A loop tryptophan, sitting beside a phenylalanine, is the most distinctive residue of this site on the very short patch repair endonuclease from Aestuariivirga sp. The site also takes in a long helix and many lysines and arginines.

Target sequence: MTKKERNKSNDTAKLRSRIMRAVGSKATSCERAVRDCLRPLGLRMRYNVASLPGKPDIVIPSLKFAIFVHGCFWHGHGCKRGARAPKTNAAYWTAKIAGNRARDRRNAAALRRAGWSVISIWECDSGRVRKRKLKALQEQNAGRKVTGLR

Starting design, a 93-residue helical minibinder: MSEFFAKFKEIIIKDIESMIEYFGESPDDPASKRKVEALKKLKEIVENSESEDELGSSYENFAETSDFDSPQEGAFIFVGKIMVKRLDELENQ

Backbone model:
């Protein structure tokens, strides 16, 4: 690798790291809302868990729950915000979004086969819908404490 | 400005323009309007950047100095993810 090629590689790697840190420092308001809803449970939460299929945004190991927080466009949600293909560069976006959807399905299936419960929270979910989706986790935790007399 | 960065910049600007068009087709959706506002600012940041270092600094500064609502946070993060994906694609060409 020439000095010029090495310097280019370093600049690109540095840019990538800076972008990822800035993105990470801005946990979405949706991710924060999920964390706030779950915080009262007092359970250990792990974030952005790379060792699990799909790198779930939030993981609760004691209950084996994996939570994904998805942007509707990027992950191809069927709502008003994600149901259309872009007019410009449509071939690229159609293929990219289809690939993302297929990967999401594979990752969720892999997690479920390993005994994980998988919850998907979409950016278009209202606070009420979000709370409803998380209710099953809260009820399982409460039921576990009641039935776990041992 | 390096040829690699100039190519990356051109691709990212086009990607952002696609998103502005997409969300701009829903003018009555307040979330879409807020996304477009943030996307236009992000497009300007990319357009005005002449190096990887300058783009990184401007992107970080935009995050630190902006009081984003939820749709605008989403647009900011989305552009970041696209930039990382495009860097990976270009490096593997």
């Amino acid at each position: 690798m020439t000095k010029k090629e090495r310097n280019k590689s370093n600049d690109t790697a540095k840019l990538r790291s800076r972008i990822m840190r800035a993105v990470g420092s801005k946990a979405t308001s949706c991710e924060r809302a999920v964390r706030d809803c779950l915080r009262p449970l007092g359970l250990r939460m792990r974030y952005n868990v790379a060792s699990l299929p799909g790198k779930p945004d939030i993981v609760i190991p004691s209950l084996k729950f994996a939570i994904f927080v998805h942007g509707c466009f990027w992950h191809g949600h069927g709502c008003k915000r994600g149901a259309r293909a872009p007019k410009t560069n449509a071939a690229y976006w159609t293929a990219k979004i289809a690939g993302n959807r297929a990967r999401d399905r594979r990752n969720a299936a892999a997690l479920r086969r390993a005994g994980w419960s998988v919850i998907s929270i979409w950016e278009c979910d209202s606070g009420r819908v979000r709370k409803r989706k998380l209710k099953a986790l809260q009820e399982q935790n409460a039921g576990r404490k009641v039935t776990g007399l041992r | 400005m390096s040829e690699f960065f100039a190519k990356f910049k051109e691709i990212i600007i086009k990607d952002i323009e696609s998103m502005i068009e997409y969300f701009g087709e829903s003018p009555d959706d307040p979330a879409s309007k807020r996304k477009v506002e943030a996307l236009k600012k992000l497009k300007e940041i990319v357009e005005n950047s002449e190096s990887e270092d300058e783009l990184g600094s401007s992107y970080e500064n935009f995050a630190e100095t902006s009081d984003f609502d939820s749709p605008q946070e989403g647009a900011f993060i989305f552009v970041g993810k696209i930039m990382v994906k495009r860097l990976d694609e270009l490096e593997n060409q």

All structures and outcomes here are computed predictions, untested by experiment. Each round mutates the running best binder, beginning with this one.

Round 1. What happens on changing serine 70 to glycine, in the binder's fourth helix?

Result: The mutant is a better predicted binder and becomes the running best. Ser70 hydrogen bonds to target Ser29, whereas glycine only grazes it, so the contacts do not explain the gain.

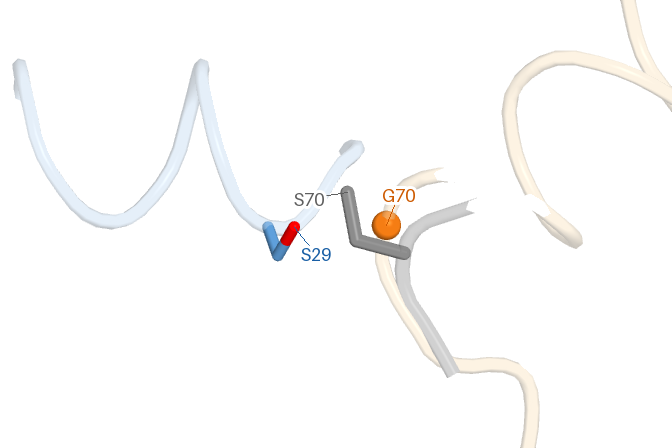
Serine 70 to glycine beside target Ser29, with the old side chain gray, the new orange and target residues blue. The close-ups each come from a single predicted structure, whose polar contacts are dashed; the discussion ignores those that don't recur across predictions.

Round 2. How does helix 4 respond to glutamate 73 to glutamine, lysine 81 to valine and glutamate 89 to aspartate?

Result: The set is predicted to weaken binding greatly and is dropped. Binder position 73 loses its salt bridge to target Arg32 and shifts toward target Lys26 and Ala27. Binder Asp89 keeps the bridge to target Lys96 but loses target Tyr92, while position 81 still meets target Trp74. No single mutation can be blamed.

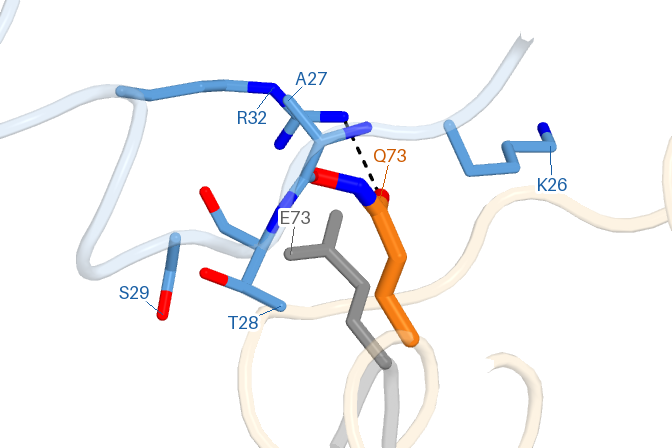
Glutamate 73 to glutamine, with target Lys26, Ala27, Ser29 and Arg32.

Round 3. What comes of glutamate 52 to aspartate and glutamate 60 to lysine in helix 3, plus lysine 85 to glutamate in helix 4?

Result: Together they are predicted to strengthen binding, and all three join the running best. At position 85, a like charge near target Lys96 becomes a salt bridge, with added packing against target Trp74. This plausibly outweighs position 60's lost bridge to target Arg18, though the effects are not separated. Position 52 keeps its contacts.

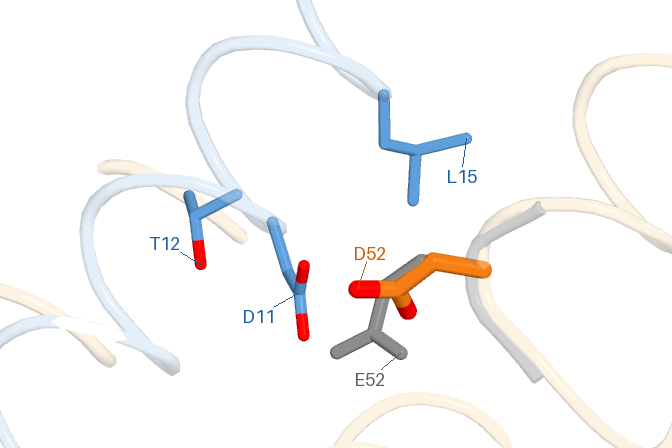
Glutamate 52 to aspartate, with target Asp11, Thr12 and Leu15.

Round 4. What does aspartate 29 to tryptophan do in a binder loop?

Result: It gives a poorer predicted binder and is discarded. Tryptophan rests against target Arg81 where aspartate forms a salt bridge, and binder Glu25 loses its bridge to target Arg84. This basic target loop seems to prefer charge pairing to bulk.

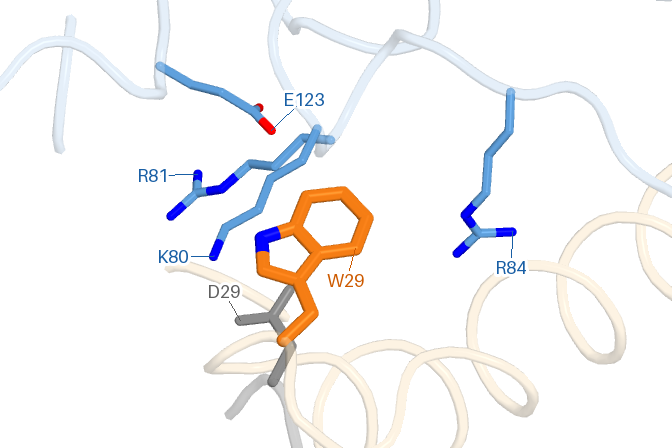
Aspartate 29 to tryptophan, with target Arg81 and Arg84.

Round 5. What about tyrosine 22 to phenylalanine in helix 1, with aspartate 53 to glutamate and glutamate 85 to lysine?

Result: Binding is predicted to weaken, so the running best stands. Binder Phe22 retains the ring's packing but, lacking a hydroxyl, makes no hydrogen bonds to the backbone of target Arg81 and Arg84. Position 53 loses its bridges to target Lys14 and Arg18. Position 85 trades its bridge to target Lys96 for a like charge near target Arg103.

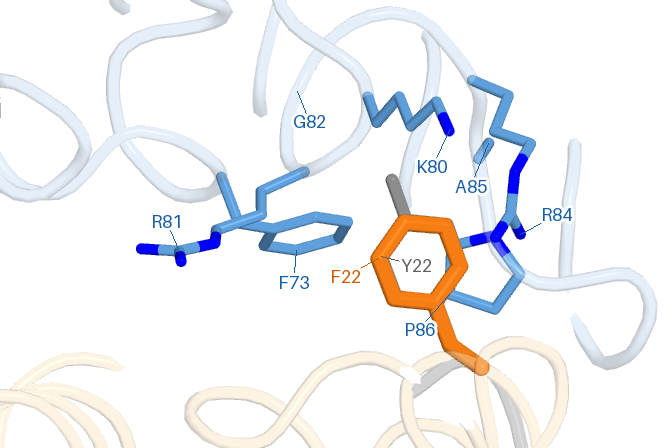
Tyrosine 22 to phenylalanine, with target Phe73, Arg81, Arg84 and Pro86.

Round 6. How do phenylalanine 4 to tyrosine and phenylalanine 23 to glutamine in helix 1 fare alongside glycine 80 to lysine in helix 4?

Result: This poorer predicted binder is set aside. Position 4 adds contacts with target Asp11 and Thr12, and position 80 settles against target Val23. However, position 23 leaves the interface, binder Met19 loses target Trp93, and binder Lys35 loses its bridge to target Glu123. Those losses may outweigh the new packing.

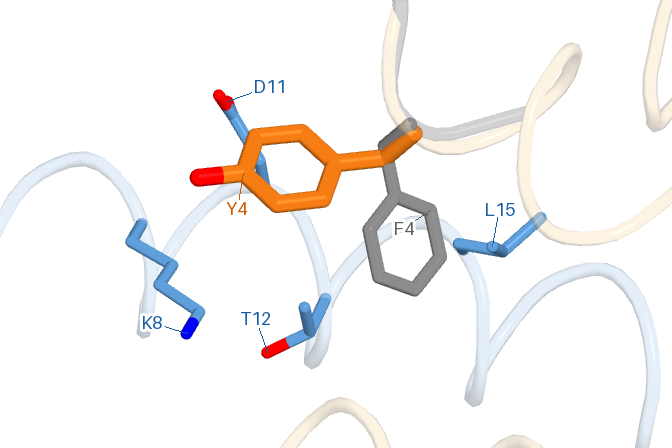
Phenylalanine 4 to tyrosine near target Lys8, Asp11 and Thr12, with the old binder overlaid on the new pose.

Round 7. What does aspartate 53 to glutamate do alone?

Result: Predicted binding is about the same, and the mutation is not kept. The salt bridges to target Lys14 and Arg18 disappear, while the binder's backbone hydrogen bond to Arg18 survives. Those bridges appear dispensable, which points suspicion at the other two mutations of round 5.

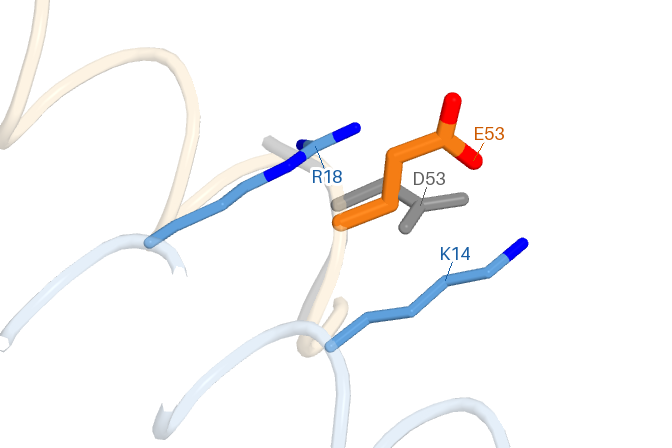
Aspartate 53 to glutamate, with target Lys14 and Arg18.

Round 8. What follows from shortening glutamate 73 to aspartate?

Result: The prediction hardly moves, and glutamate stays. Aspartate still touches target Thr28 and bonds to the backbone of target Ser29, but pairs with target Lys26 in place of Arg32. One salt bridge may substitute for the other.

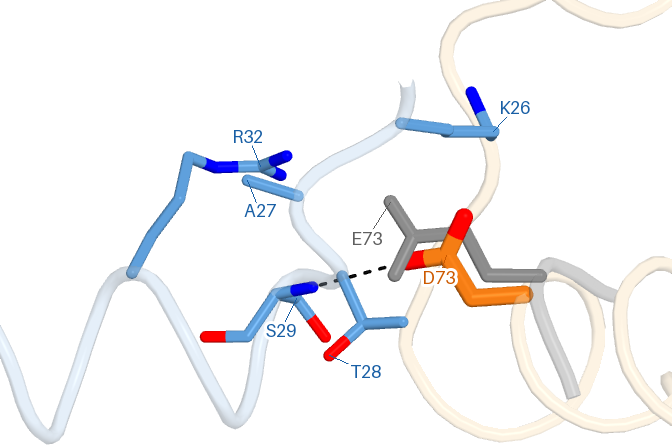
Glutamate 73 to aspartate, with target Lys26, Thr28, Ser29 and Arg32.

Round 9. What if three positions revert: aspartate 52 to glutamate, glycine 70 to serine and glutamate 85 to lysine?

Result: The reversions are predicted to weaken binding and are rejected. Contacts at positions 52 and 70 are unchanged, while position 85 again puts a positive charge beside target Lys96. That supports an acid at 85 without isolating its effect.

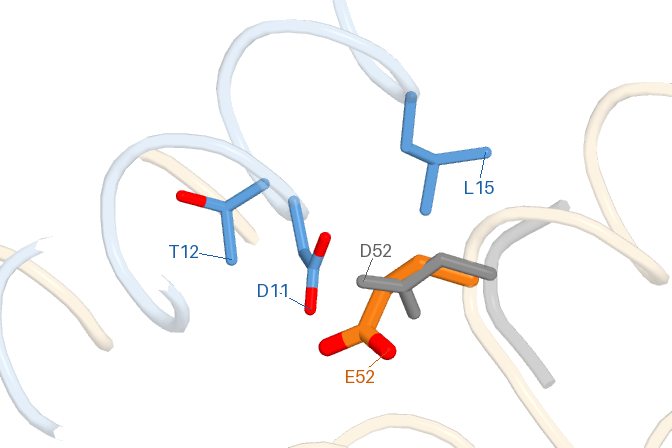
Aspartate 52 to glutamate, with target Asp11, Thr12 and Leu15.

Round 10. What is the effect of serine 66 to lysine in a loop, with arginine 86 to leucine and glutamate 89 to asparagine in helix 4?

Result: The design is a poorer predicted binder and goes no further. None of the new side chains holds a lasting contact. Positions 86 and 89 both release target Tyr92, and 89 loses its bridge to target Lys96. These probably matter more than position 66's faint contact with target Lys26.

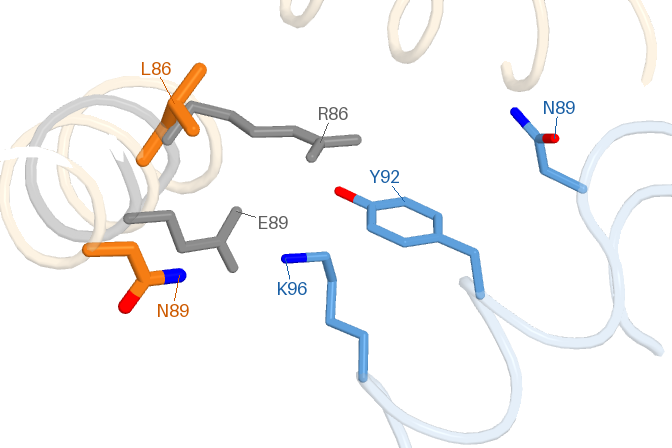
Glutamate 89 to asparagine and arginine 86 to leucine, with target Asn89, Tyr92 and Lys96.

Round 11. How does aspartate 88 to glutamine, in helix 4, compare?

Result: Predicted binding stays level, and aspartate remains. The salt bridge to target Arg16 gives way to simple packing, suggesting that this charge is not essential.

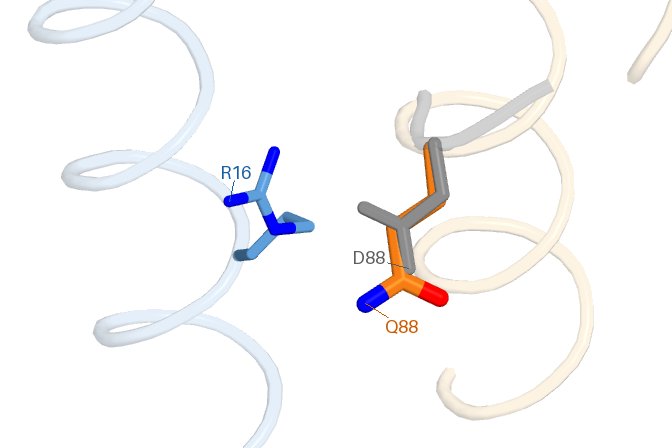
Aspartate 88 to glutamine, with target Arg16.

Round 12. And glutamate 91 to valine, one turn along?

Result: There is no appreciable predicted change, so the running best holds. Valine keeps the contact with target Thr12 but cannot bridge to target Arg16. Binder Asp88 still pairs with that arginine and may suffice.

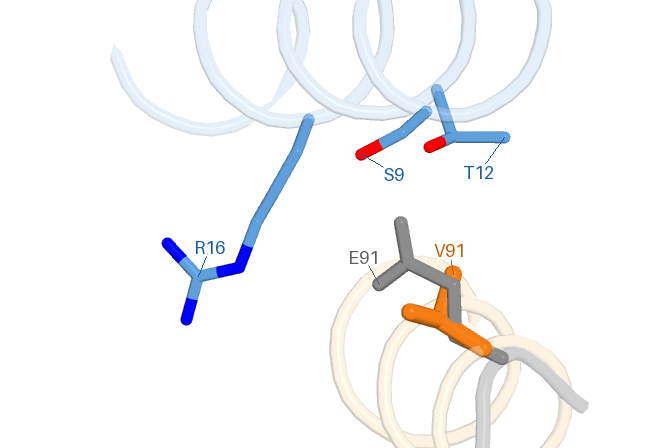
Glutamate 91 to valine, with target Thr12 and Arg16.

Round 13. What do glutamate 25 to tyrosine, isoleucine 82 to methionine and aspartate 88 to valine do together?

Result: They are predicted to weaken binding and are left behind. In helix 1, position 25 exchanges salt bridges to target Arg84 and Lys87 for hydrogen bonds, and binder Tyr22 loses its bonds to Arg84. Position 82 adds target Trp74 to its contact with Trp93, while position 88 nearly leaves target Arg16. Disruption at the basic loop is one plausible cause.

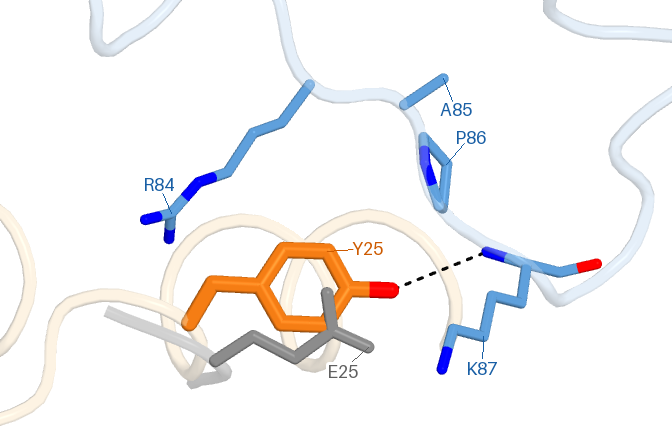
Glutamate 25 to tyrosine, with target Arg84, Pro86 and Lys87.

Round 14. How does helix 4 take phenylalanine 76 to leucine, arginine 86 to lysine and leucine 87 to tyrosine?

Result: A far poorer predicted binder emerges and is discarded. Position 76 loses target Ala22, and position 87 keeps target Thr12 and Leu15 but loses Arg16. Binder Lys86 still touches target Tyr92, though binder Glu89 no longer does. Altered side-chain sizes may spoil the fit along the target helix, but the mutations are not tested separately.

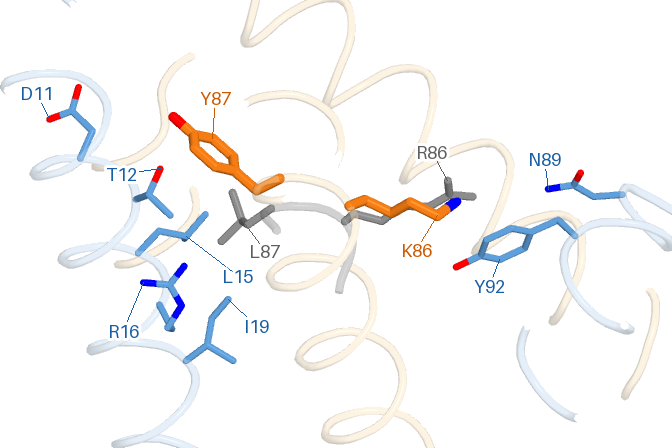
Leucine 87 to tyrosine and arginine 86 to lysine, with target Thr12, Leu15, Arg16 and Tyr92.

Round 15. What happens with glycine 56 to serine, isoleucine 82 to alanine and glutamate 85 to aspartate?

Result: Predicted binding is essentially unchanged, and none is adopted. In helix 3, binder Ser56 leans on target Arg18. Position 82 moves from target Trp93 to Trp74. Binder Asp85 loses Trp74 but preserves the bridge to target Lys96, suggesting that either acid can serve.

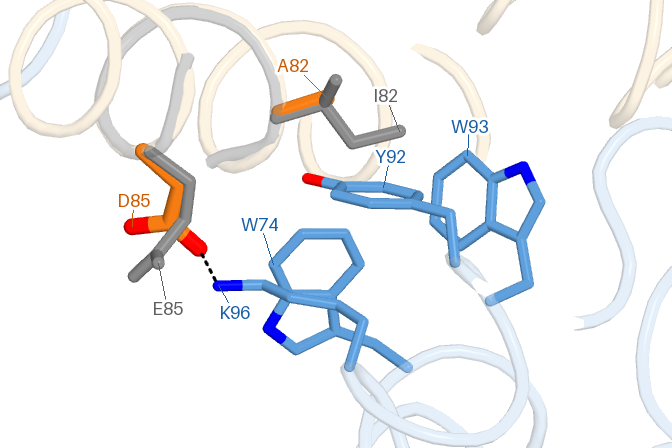
Glutamate 85 to aspartate and isoleucine 82 to alanine, with target Trp74, Trp93 and Lys96.

Round 16. Where do tyrosine 22 to tryptophan, glutamate 73 to histidine and glutamate 85 to histidine lead?

Result: The combination is predicted to weaken binding and is not retained. Binder Trp22 keeps hydrogen bonds to target Arg84 but loses the one to Arg81. Position 73 gives up target Thr28, Ser29 and Arg32 for packing against Lys26. Position 85 holds target Lys96 by a hydrogen bond in place of a salt bridge. Losing both acids may contribute.

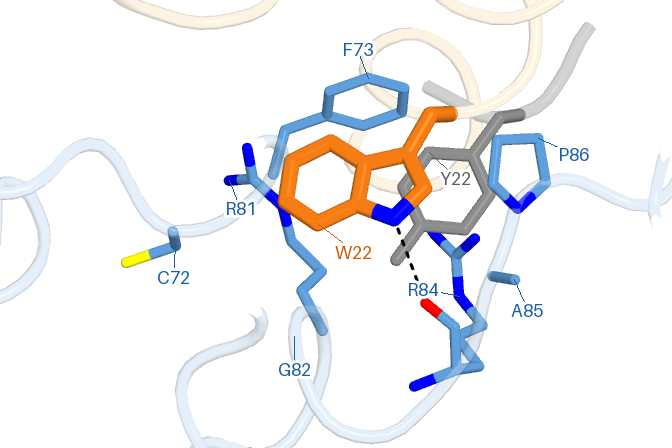
Tyrosine 22 to tryptophan, with target Phe73, Arg81, Arg84 and Pro86.

The best design overall comes from round 3. It is a better predicted binder than the start and carries glutamate 52 to aspartate, glutamate 60 to lysine, serine 70 to glycine and lysine 85 to glutamate.

Final sequence: MSEFFAKFKEIIIKDIESMIEYFGESPDDPASKRKVEALKKLKEIVENSESDDELGSSYKNFAETSDFDGPQEGAFIFVGKIMVERLDELENQ

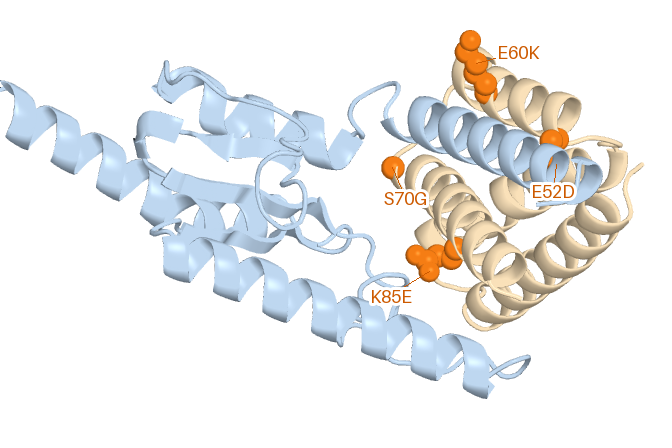
The final complex, with the target pale blue, the binder pale orange and side chains that differ from the start as orange spheres.

The predictions favor acids facing the target's basic loop, at binder position 29 and probably 25, with tyrosine at 22 supplying both packing and hydrogen bonds to the target backbone. Mostly on the evidence of combined mutations, they also favor acids at 85 and 89 beside target Lys96, an acid at 73 near target Ser29, and continued contact with target Tyr92. Glycine is preferred to serine at 70.

In the model, binder Tyr59, Phe76, Val84 and Leu87 lay hydrophobic surface along the target's long helix, while binder Phe78 covers target Phe73, Trp74 and Trp93. The salt bridges from binder positions 53, 88 and 91 each appear expendable alone. The predictions argue against lysine at 85, aromatic replacements for the loop-facing acids, and resizing the side chains at 76, 86 and 87 together.